# Substitutions in a nanobody directed at a bacterial cytidylyltransferase

A methionine, flanked by two arginines on the same helix, marked the site studied here on 3-deoxy-manno-octulosonate cytidylyltransferase from Synergistales. The binder was a nanobody of 119 residues.

Target sequence: MKTLIVIPARYASTRLPGKPLLRIAGVPLVVRVLRQAMRCTSVTDVLVAADDERIADVVRAEGGQVMLTPPDLPSGGDRVAFAAREYGPADIIFNIQVDDPLVGPDIVDPLTELLAPAECSLIP

Starting nanobody: QVQLQESGGGLVQAGGSLRLSCAASGITVSDAVLAWYRQTPGKQRERIAIILQDGDTAYVDSVKGRFTISRDDAKNTMYLQMNSLIPEDTAVYYCNLNGGGDNAGEVFWGRGTQVTVSS

Structure prediction before any mutation:
């Protein structure tokens, strides 16, 4: 069974431009979310789907995987779908936003076990 | 040239212990995200333990409290201490390195080492 976490990260935001790179206690938001996602050991892979090389560089420096995605995708959900399609077949896909830095193994790993035999789905 | 060399596998009786090593050359482990995977025949590889650049670790429930991932930056080596082994731990174990710093974006795998736990 293949389980994928996709973290959509858009540089342009009407509320907070550059939000994935904003620092909380010295650490960019995307890095905080990436670290929590990487702790989810029930998950096959973690992938940041970014629209800007500045985000991609930060993810790579942390040892994370990143895919550049078209900047004109209309939503985070569309970005996740694009990245998942390019990545390859997965049975379960978790959509984890950069503004959800507390979503991690306590939530993801139990859900992966409950879903394990059956489904590939996007979960917002 | 980057190489990952696993060692420490073998045959052990249930209740026993093994320590797996993954020695890296051509890349530093301190800059990397490191993990151990295992694979039984006919199944997909499973990530069982991970250690992040900041030293934070995580384990699948089936090995929590029994297995410990660590790294020794001076020896450029990652370890998996495996205690209280059970027959279900029988698998090929692989080390995995996702490079950071100057090796950002690079992914490397070892060739694997067999662990067999007899009852």
């Amino acid at each position: 069974m293949k389980t994928l976490i996709v973290i959509p990260a858009r540089y342009a935001s009407t509320r907070l431009p550059g939000k994935p790179l904003l620092r909380i206690a010295g650490v960019p938001l995307v890095v905080r979310v990436l670290r929590q996602a990487m702790r989810c050991t029930s998950v096959t892979d973690v992938l940041v789907a970014a629209d800007d090389e500045r985000i991609a560089d930060v993810v790579r420096a942390e040892g994370g995987q990143v895919m550049l995605t078209p900047p004109d995708l209309p939503s985070g959900g569309d970005r996740v779908a694009f990245a998942a399609r390019e990545y390859g077949p997965a049975d379960i896909i978790f959509n984890i936003q950069v503004d959800d830095p507390l979503v991690g193994p306590d939530i993801v790993d139990p859900l992966t076990e409950l879903l394990a035999p059956a489904e590939c789905s996007l979960i917002p | 040239q980057v190489q990952l060399q696993e060692s420490g596998g073998g045959l052990v009786q249930a209740g026993g212990s093994l320590r797996l090593s993954c020695a890296a050359s051509g890349i530093t482990v301190s800059d990397a995200v490191l993990a151990w995977y295992r694979q039984t025949p006919g199944k997909q590889r499973e990530r069982i333990a991970i250690i992040l650049q900041d030293g934070d670790t995580a384990y699948v429930d089936s090995v929590k409290g029994r297995f410990t991932i660590s790294r020794d930056d001076a020896k450029n080596t990652m370890y998996l201490q495996m205690n209280s082994l059970i027959p279900e731990d029988t698998a090929v174990y692989y080390c995995n390195l996702n490079g950071g710093g100057d090796n950002a974006g690079e992914v490397f795998w070892g060739r694997g080492t067999q662990v067999t736990v007899s009852s």

Residues were numbered sequentially along each chain, without an antibody numbering scheme. All structures were predicted, and each effect came from comparing computed interfaces rather than from measurement.

In the starting model, the nanobody's second complementarity-determining region (CDR2) lay across target R35, M38 and R39, while CDR3 reached target R60 and G63. Each variant was made from, and compared with, the best design so far, called the working design.

## Variant 1: D56Y and G105Q

D56 in CDR2 formed a salt bridge with target R39, and G105 in CDR3 grazed target R60. The substitutions greatly reduced predicted affinity. The variant could not be placed reliably on the target, but loss of the charge pair was a plausible cause.

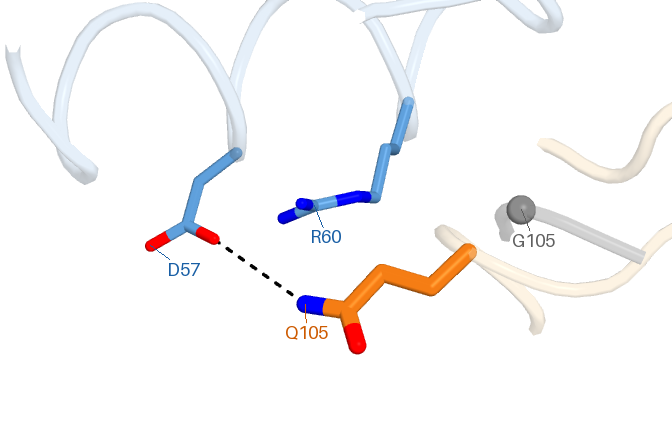
G105Q near target D57 and R60, with the old residue in gray, the new in orange and target residues in blue. Dashes in these pictures mark polar contacts in a single prediction; the text goes by what most predictions agree on, which may be fewer bonds.

## Variant 2: V33I and D54G

V33 in CDR1 rested against target M38 and G63, and D54 in CDR2 formed a salt bridge with target R35. This binder was predicted to engage the target far less tightly than the working design. No dependable pose emerged. Glycine could not supply the charge, and isoleucine may have crowded its neighbours.

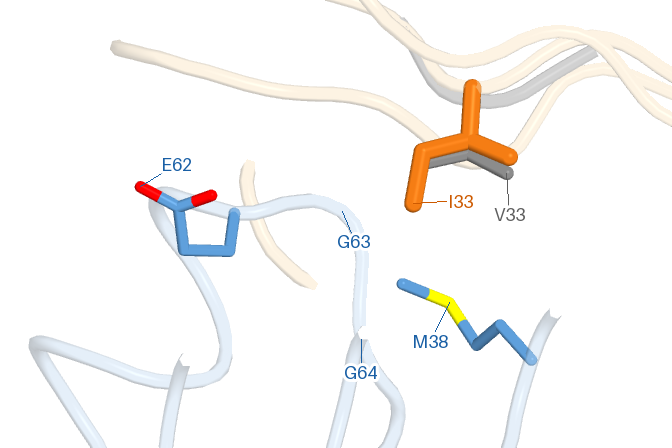
V33I laid onto the earlier pose, beside target M38, E62, G63 and G64.

## Variant 3: D54Y and G101S

D54 paired with target R35, while G101 in CDR3 brushed target A61. After these substitutions, the binder was expected to bind much more loosely. Its position was uncertain. Removal of D54, shared with the previous variant, was the likelier cause, although it was not tested alone.

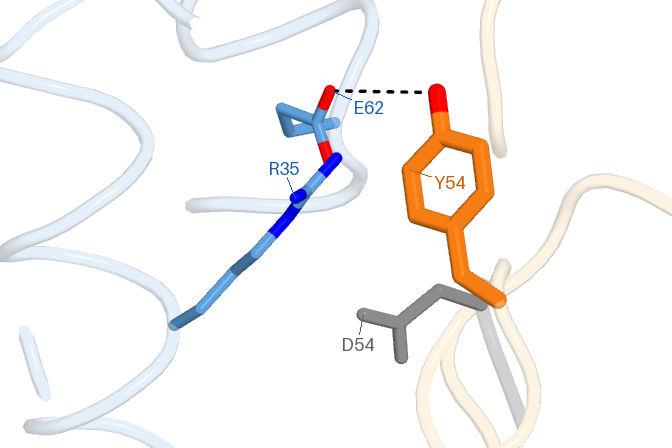
D54Y beside target R35 and E62.

## Variant 4: D56N and Y59F

D56 paired with target R39, and the backbone of binder Y59 hydrogen-bonded to target T41. Predicted affinity went down. The model gave no reliable contacts. Because asparagine keeps roughly the shape of aspartate, the missing charge may have mattered, though so may the lost tyrosine hydroxyl.

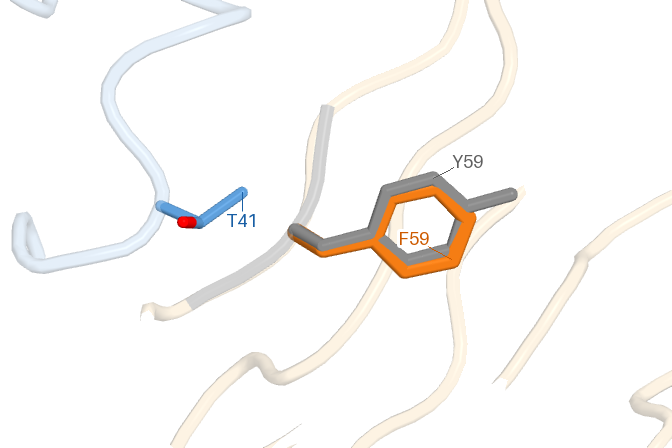
Y59F laid onto the earlier pose, beside target T41.

## Variant 5: T57Y and A104P

T57 in CDR2 scarcely reached target R39, and A104 in CDR3 lay against target R60. The modelled complex was tighter than with the working design, and both substitutions were carried forward. The Y57 backbone hydrogen-bonded to target R39, against which binder D56 now also packed, and P104 kept the contact with target R60. Tyrosine may have settled CDR2 while proline stiffened CDR3.

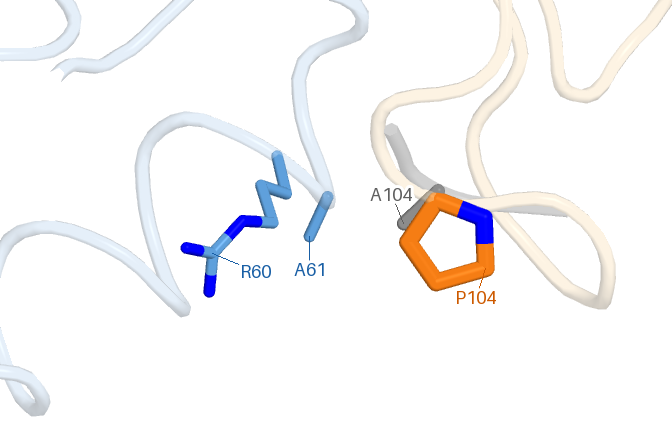
A104P beside target R60 and A61.

## Variant 6: N98W and G105S

In CDR3, N98 lay against target G63, and G105 skimmed target R60. The predicted effect was much weaker binding. No trustworthy pose was available to explain it, though a broad, rigid indole may have fitted poorly against the target backbone.

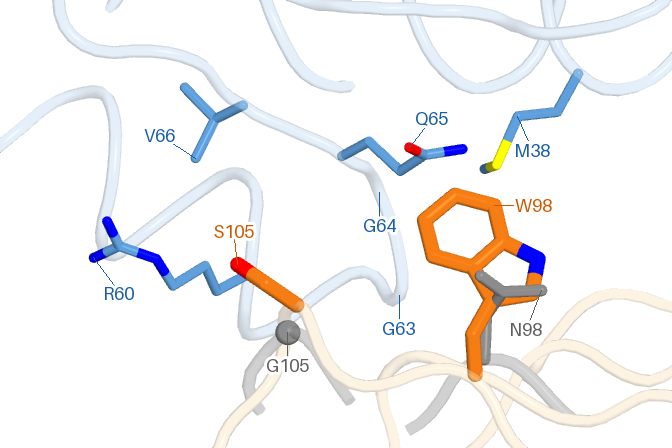
N98W and G105S laid onto the earlier pose, near target M38, R60, G63 and Q65.

## Variant 7: V33Y and N98T

Binder V33 and N98 both contacted target G63, and V33 also met target M38. The substitutions sharply reduced computed affinity. The binder's placement was unresolved. Tyrosine may have overfilled the space at position 33, or branched threonine may have suited position 98 poorly.

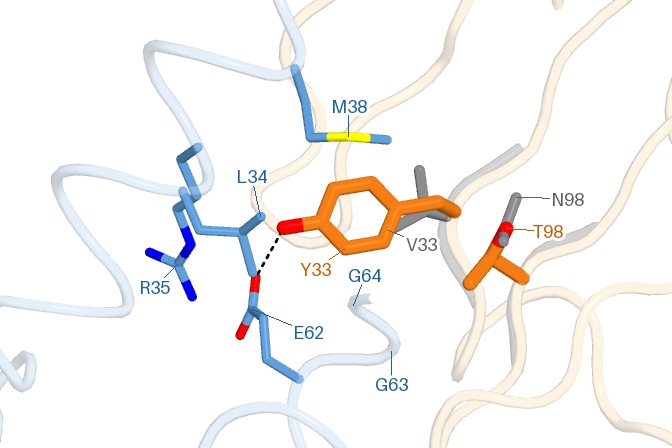
V33Y and N98T near target R35, M38, E62 and G63.

## Variant 8: G99W and G105E

Both CDR3 glycines lightly touched target R60, and G99 also grazed target G63. This binder was expected to engage the target far less tightly than the working design. It adopted no convincing pose. Glycine permits backbone angles unfavorable to other residues, so either replacement could have distorted the loop.

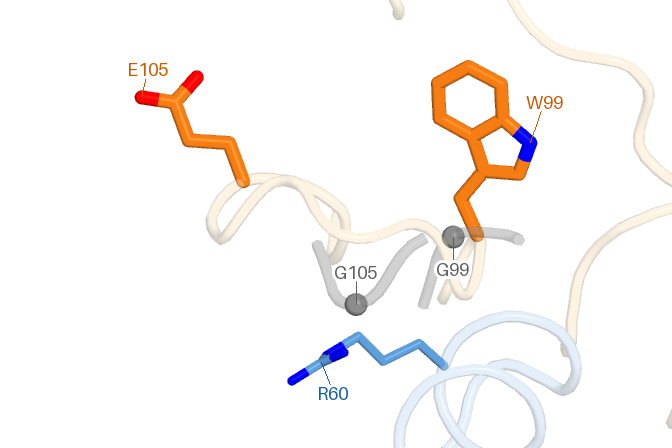
G99W and G105E near target R60.

## Variant 9: I50P and D56A

In CDR2, I50 pressed against target M38, and D56 made both packing and ionic contact with target R39. After the substitutions, the binder was predicted to bind much more loosely. Its contacts could not be assigned. Alanine removed the charge, and proline, lacking a backbone amide hydrogen, may have disrupted the strand entering the loop.

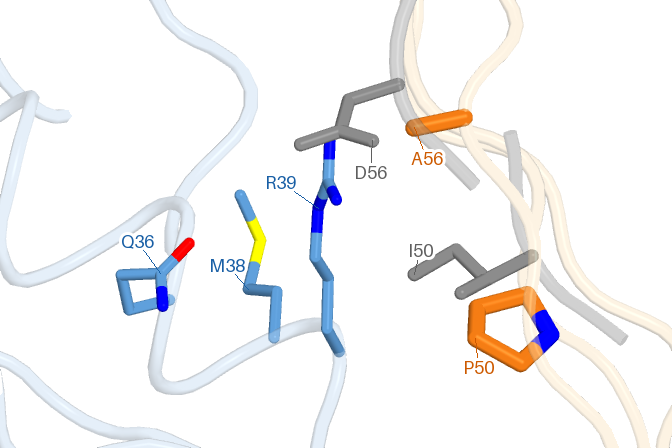
D56A and I50P near target Q36, M38 and R39.

## Variant 10: N98R and G101Y

Binder N98 sat against target G63, and G101 made only glancing contact with target A61. Predicted affinity went up, and this variant became the working design. R98 still met target G63, while Y101 packed against target A61 and hydrogen-bonded to target E62. Binder V33 lost its contacts with target M38 and G63. The added CDR3 contacts may have outweighed that loss, though neither substitution was isolated.

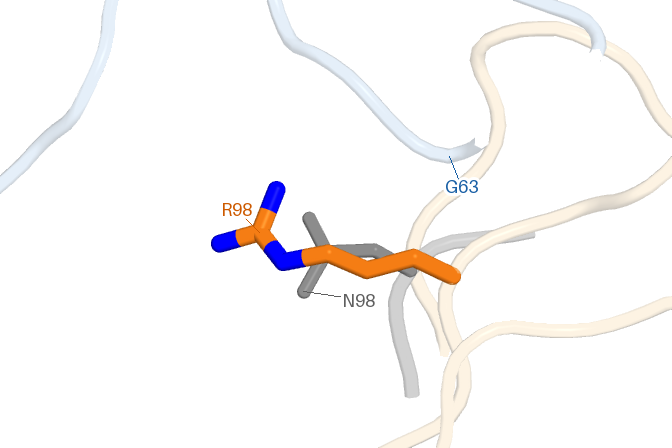
N98R beside target G63.

## Variant 11: D31N and Q53I

D31 in CDR1 had no steady target contact, whereas Q53 in CDR2 hydrogen-bonded to the backbone of target A61 and lay against target E62. The computed complex was tighter than with the working design, and both substitutions were kept.

N31 likewise found no steady partner, and I53 retained only the packing. Binder V33 regained target M38 and G63, while hydrogen bonds were lost between binder Y101 and target E62 and between the backbones of binder G105 and target R60. Better nonpolar packing may have more than repaid these losses.

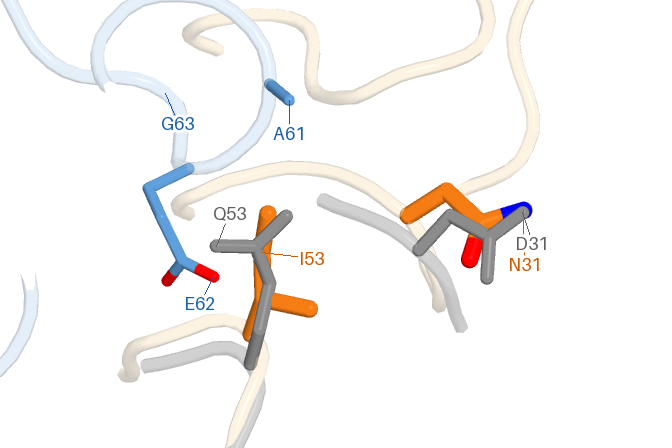
Q53I and D31N, shown with target A61, E62 and G63.

## Variant 12: Y57F and P104R

The backbone of binder Y57 hydrogen-bonded to target R39, and P104 rested on target R60. The expected effect was weaker binding. F57 preserved the hydrogen bond, but R104 hardly reached target R60. Lost proline packing or repulsion between the arginines could have been responsible, although the missing hydroxyl was not ruled out.

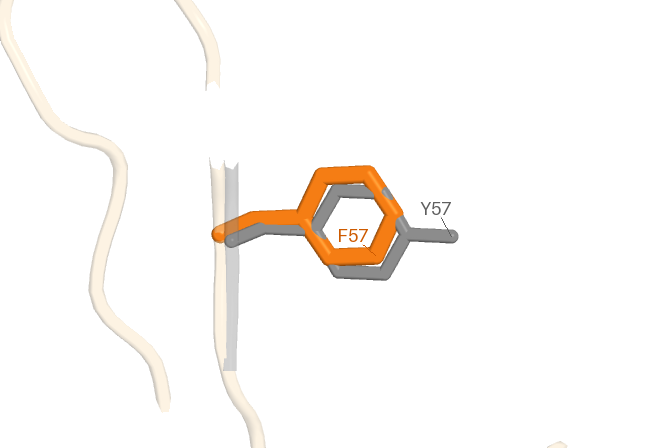
Y57F, with no target residue close enough to be drawn.

## Variant 13: L52P and Y59R

In CDR2, L52 spanned target R35, M38 and R39, while Y59 by now only grazed target T41. The substitutions reduced predicted affinity. The binder took a different pose, in which R59 packed against target M38 and hydrogen-bonded to the backbone of target M38, C40, V43 and T44. P52 met only target M38. The new bonds apparently did not compensate for the altered pose and the leucine's lost reach.

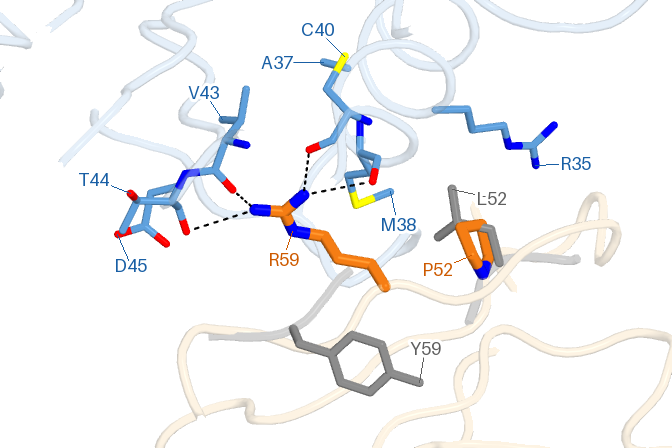
Y59R and L52P, with the old binder laid onto the new pose, near target R35, M38, C40, V43 and T44.

## Variant 14: I50M and P104Q

Binder I50 contacted target M38, and P104 contacted target R60. This binder was modelled as engaging the target far less tightly than the working design. M50 still met target M38, but Q104 only brushed target R60, and binder Y57 lost its backbone hydrogen bond to target R39. The more flexible residues may have loosened both loops.

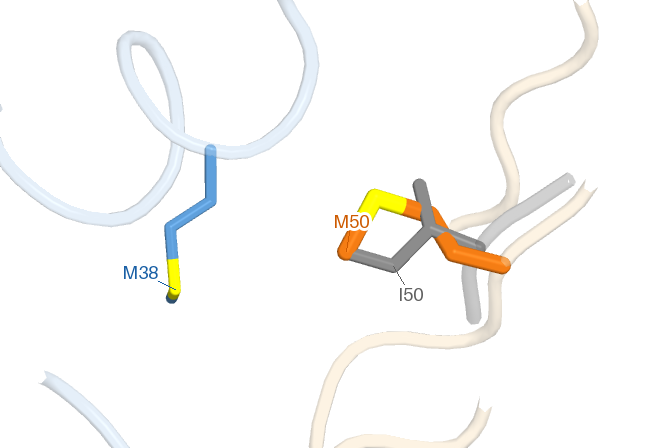
I50M beside target M38.

## Variant 15: D54M and Y57E

Binder D54 packed and formed a salt bridge with target R35, and the Y57 backbone bonded to target R39. After the substitutions, the binder was expected to bind more loosely. M54 and E57 scarcely touched those arginines, and binder D56 lost both its packing and its salt bridge with target R39. An acid at position 57 apparently could not make up for one removed from position 54.

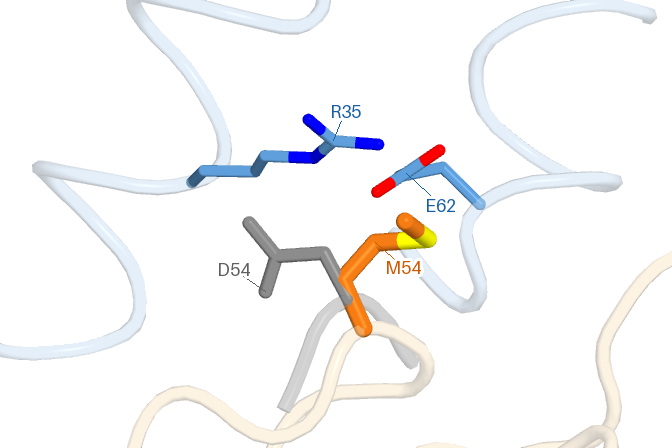
D54M beside target R35 and E62.

## Variant 16: Y57E and Y101W

The backbone of binder Y57 bonded to target R39, while Y101 lay against target A61 and shared a backbone-to-backbone hydrogen bond with it. Predicted affinity fell. W101 kept both interactions, but E57 again lost the bond to target R39. Since tyrosine and phenylalanine supported that bond and threonine and glutamate did not, an aromatic ring at position 57 may have helped position the backbone.

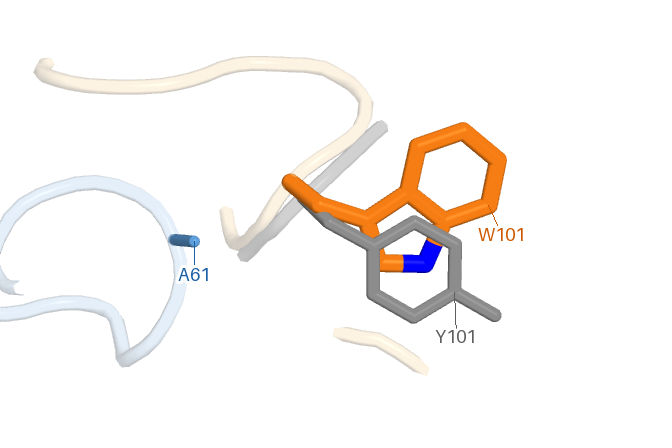
Y101W beside target A61.

## Variant 17: L52F and G100A

Binder L52 lay across target R35, M38 and R39, and G100 in CDR3 skimmed target R60, A61 and G63. The computed effect was much weaker binding. F52 kept the leucine's partners and A100 packed against target A61 and E62, while binder D56 stopped packing against target R39. These contacts did not explain so large a decline.

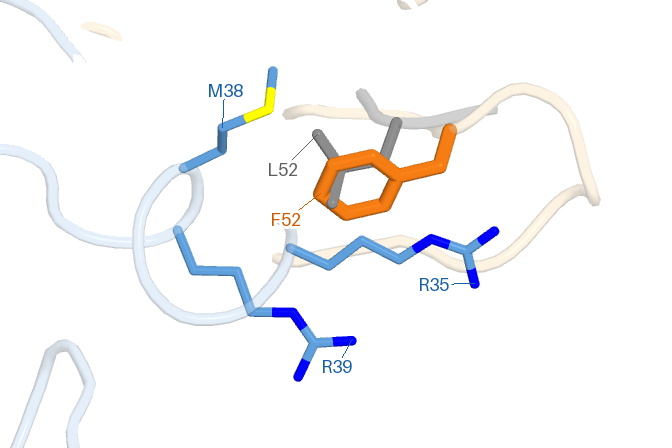
L52F beside target R35, M38 and R39.

## The final design and what the target favored

The best design was variant 11, which carried D31N, Q53I, T57Y, N98R, G101Y and A104P. Its interface was modelled with confidence, and it was predicted to bind far more tightly than the starting nanobody.

Final sequence: QVQLQESGGGLVQAGGSLRLSCAASGITVSNAVLAWYRQTPGKQRERIAIILIDGDYAYVDSVKGRFTISRDDAKNTMYLQMNSLIPEDTAVYYCNLRGGYDNPGEVFWGRGTQVTVSS

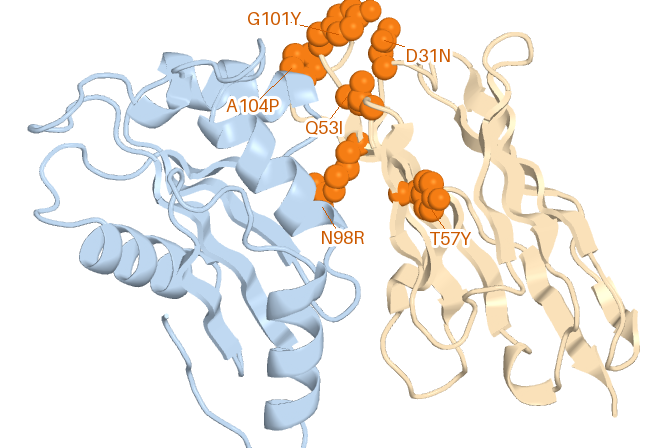
The final complex, with the target in pale blue, the binder in pale orange and side chains that differ from the start as orange spheres.

The predictions favored aliphatic side chains around target M38, supplied by binder V33, I50 and L52, with I53 nearby against target E62. Alongside these, they favored aspartates at binder positions 54 and 56 to pair with target R35 and R39, and an aromatic residue at 57, whose backbone also held target R39. In the framework, R47 hydrogen-bonded to the backbone of target M38 and C40, and V60 rested on target T41.

In CDR3, the preferred combination was arginine at 98, tyrosine at 101 against target A61, and proline at 104 against target R60. In the final model, R98 both covered target G63 and formed a salt bridge with target D45.

Because substitutions came in pairs, each positional preference remained an inference. The predictions disfavored every variant that removed binder D54 or D56, enlarged V33, replaced I50, L52 or P104, put glutamate at 57, or gave a side chain to G99, G100 or G105.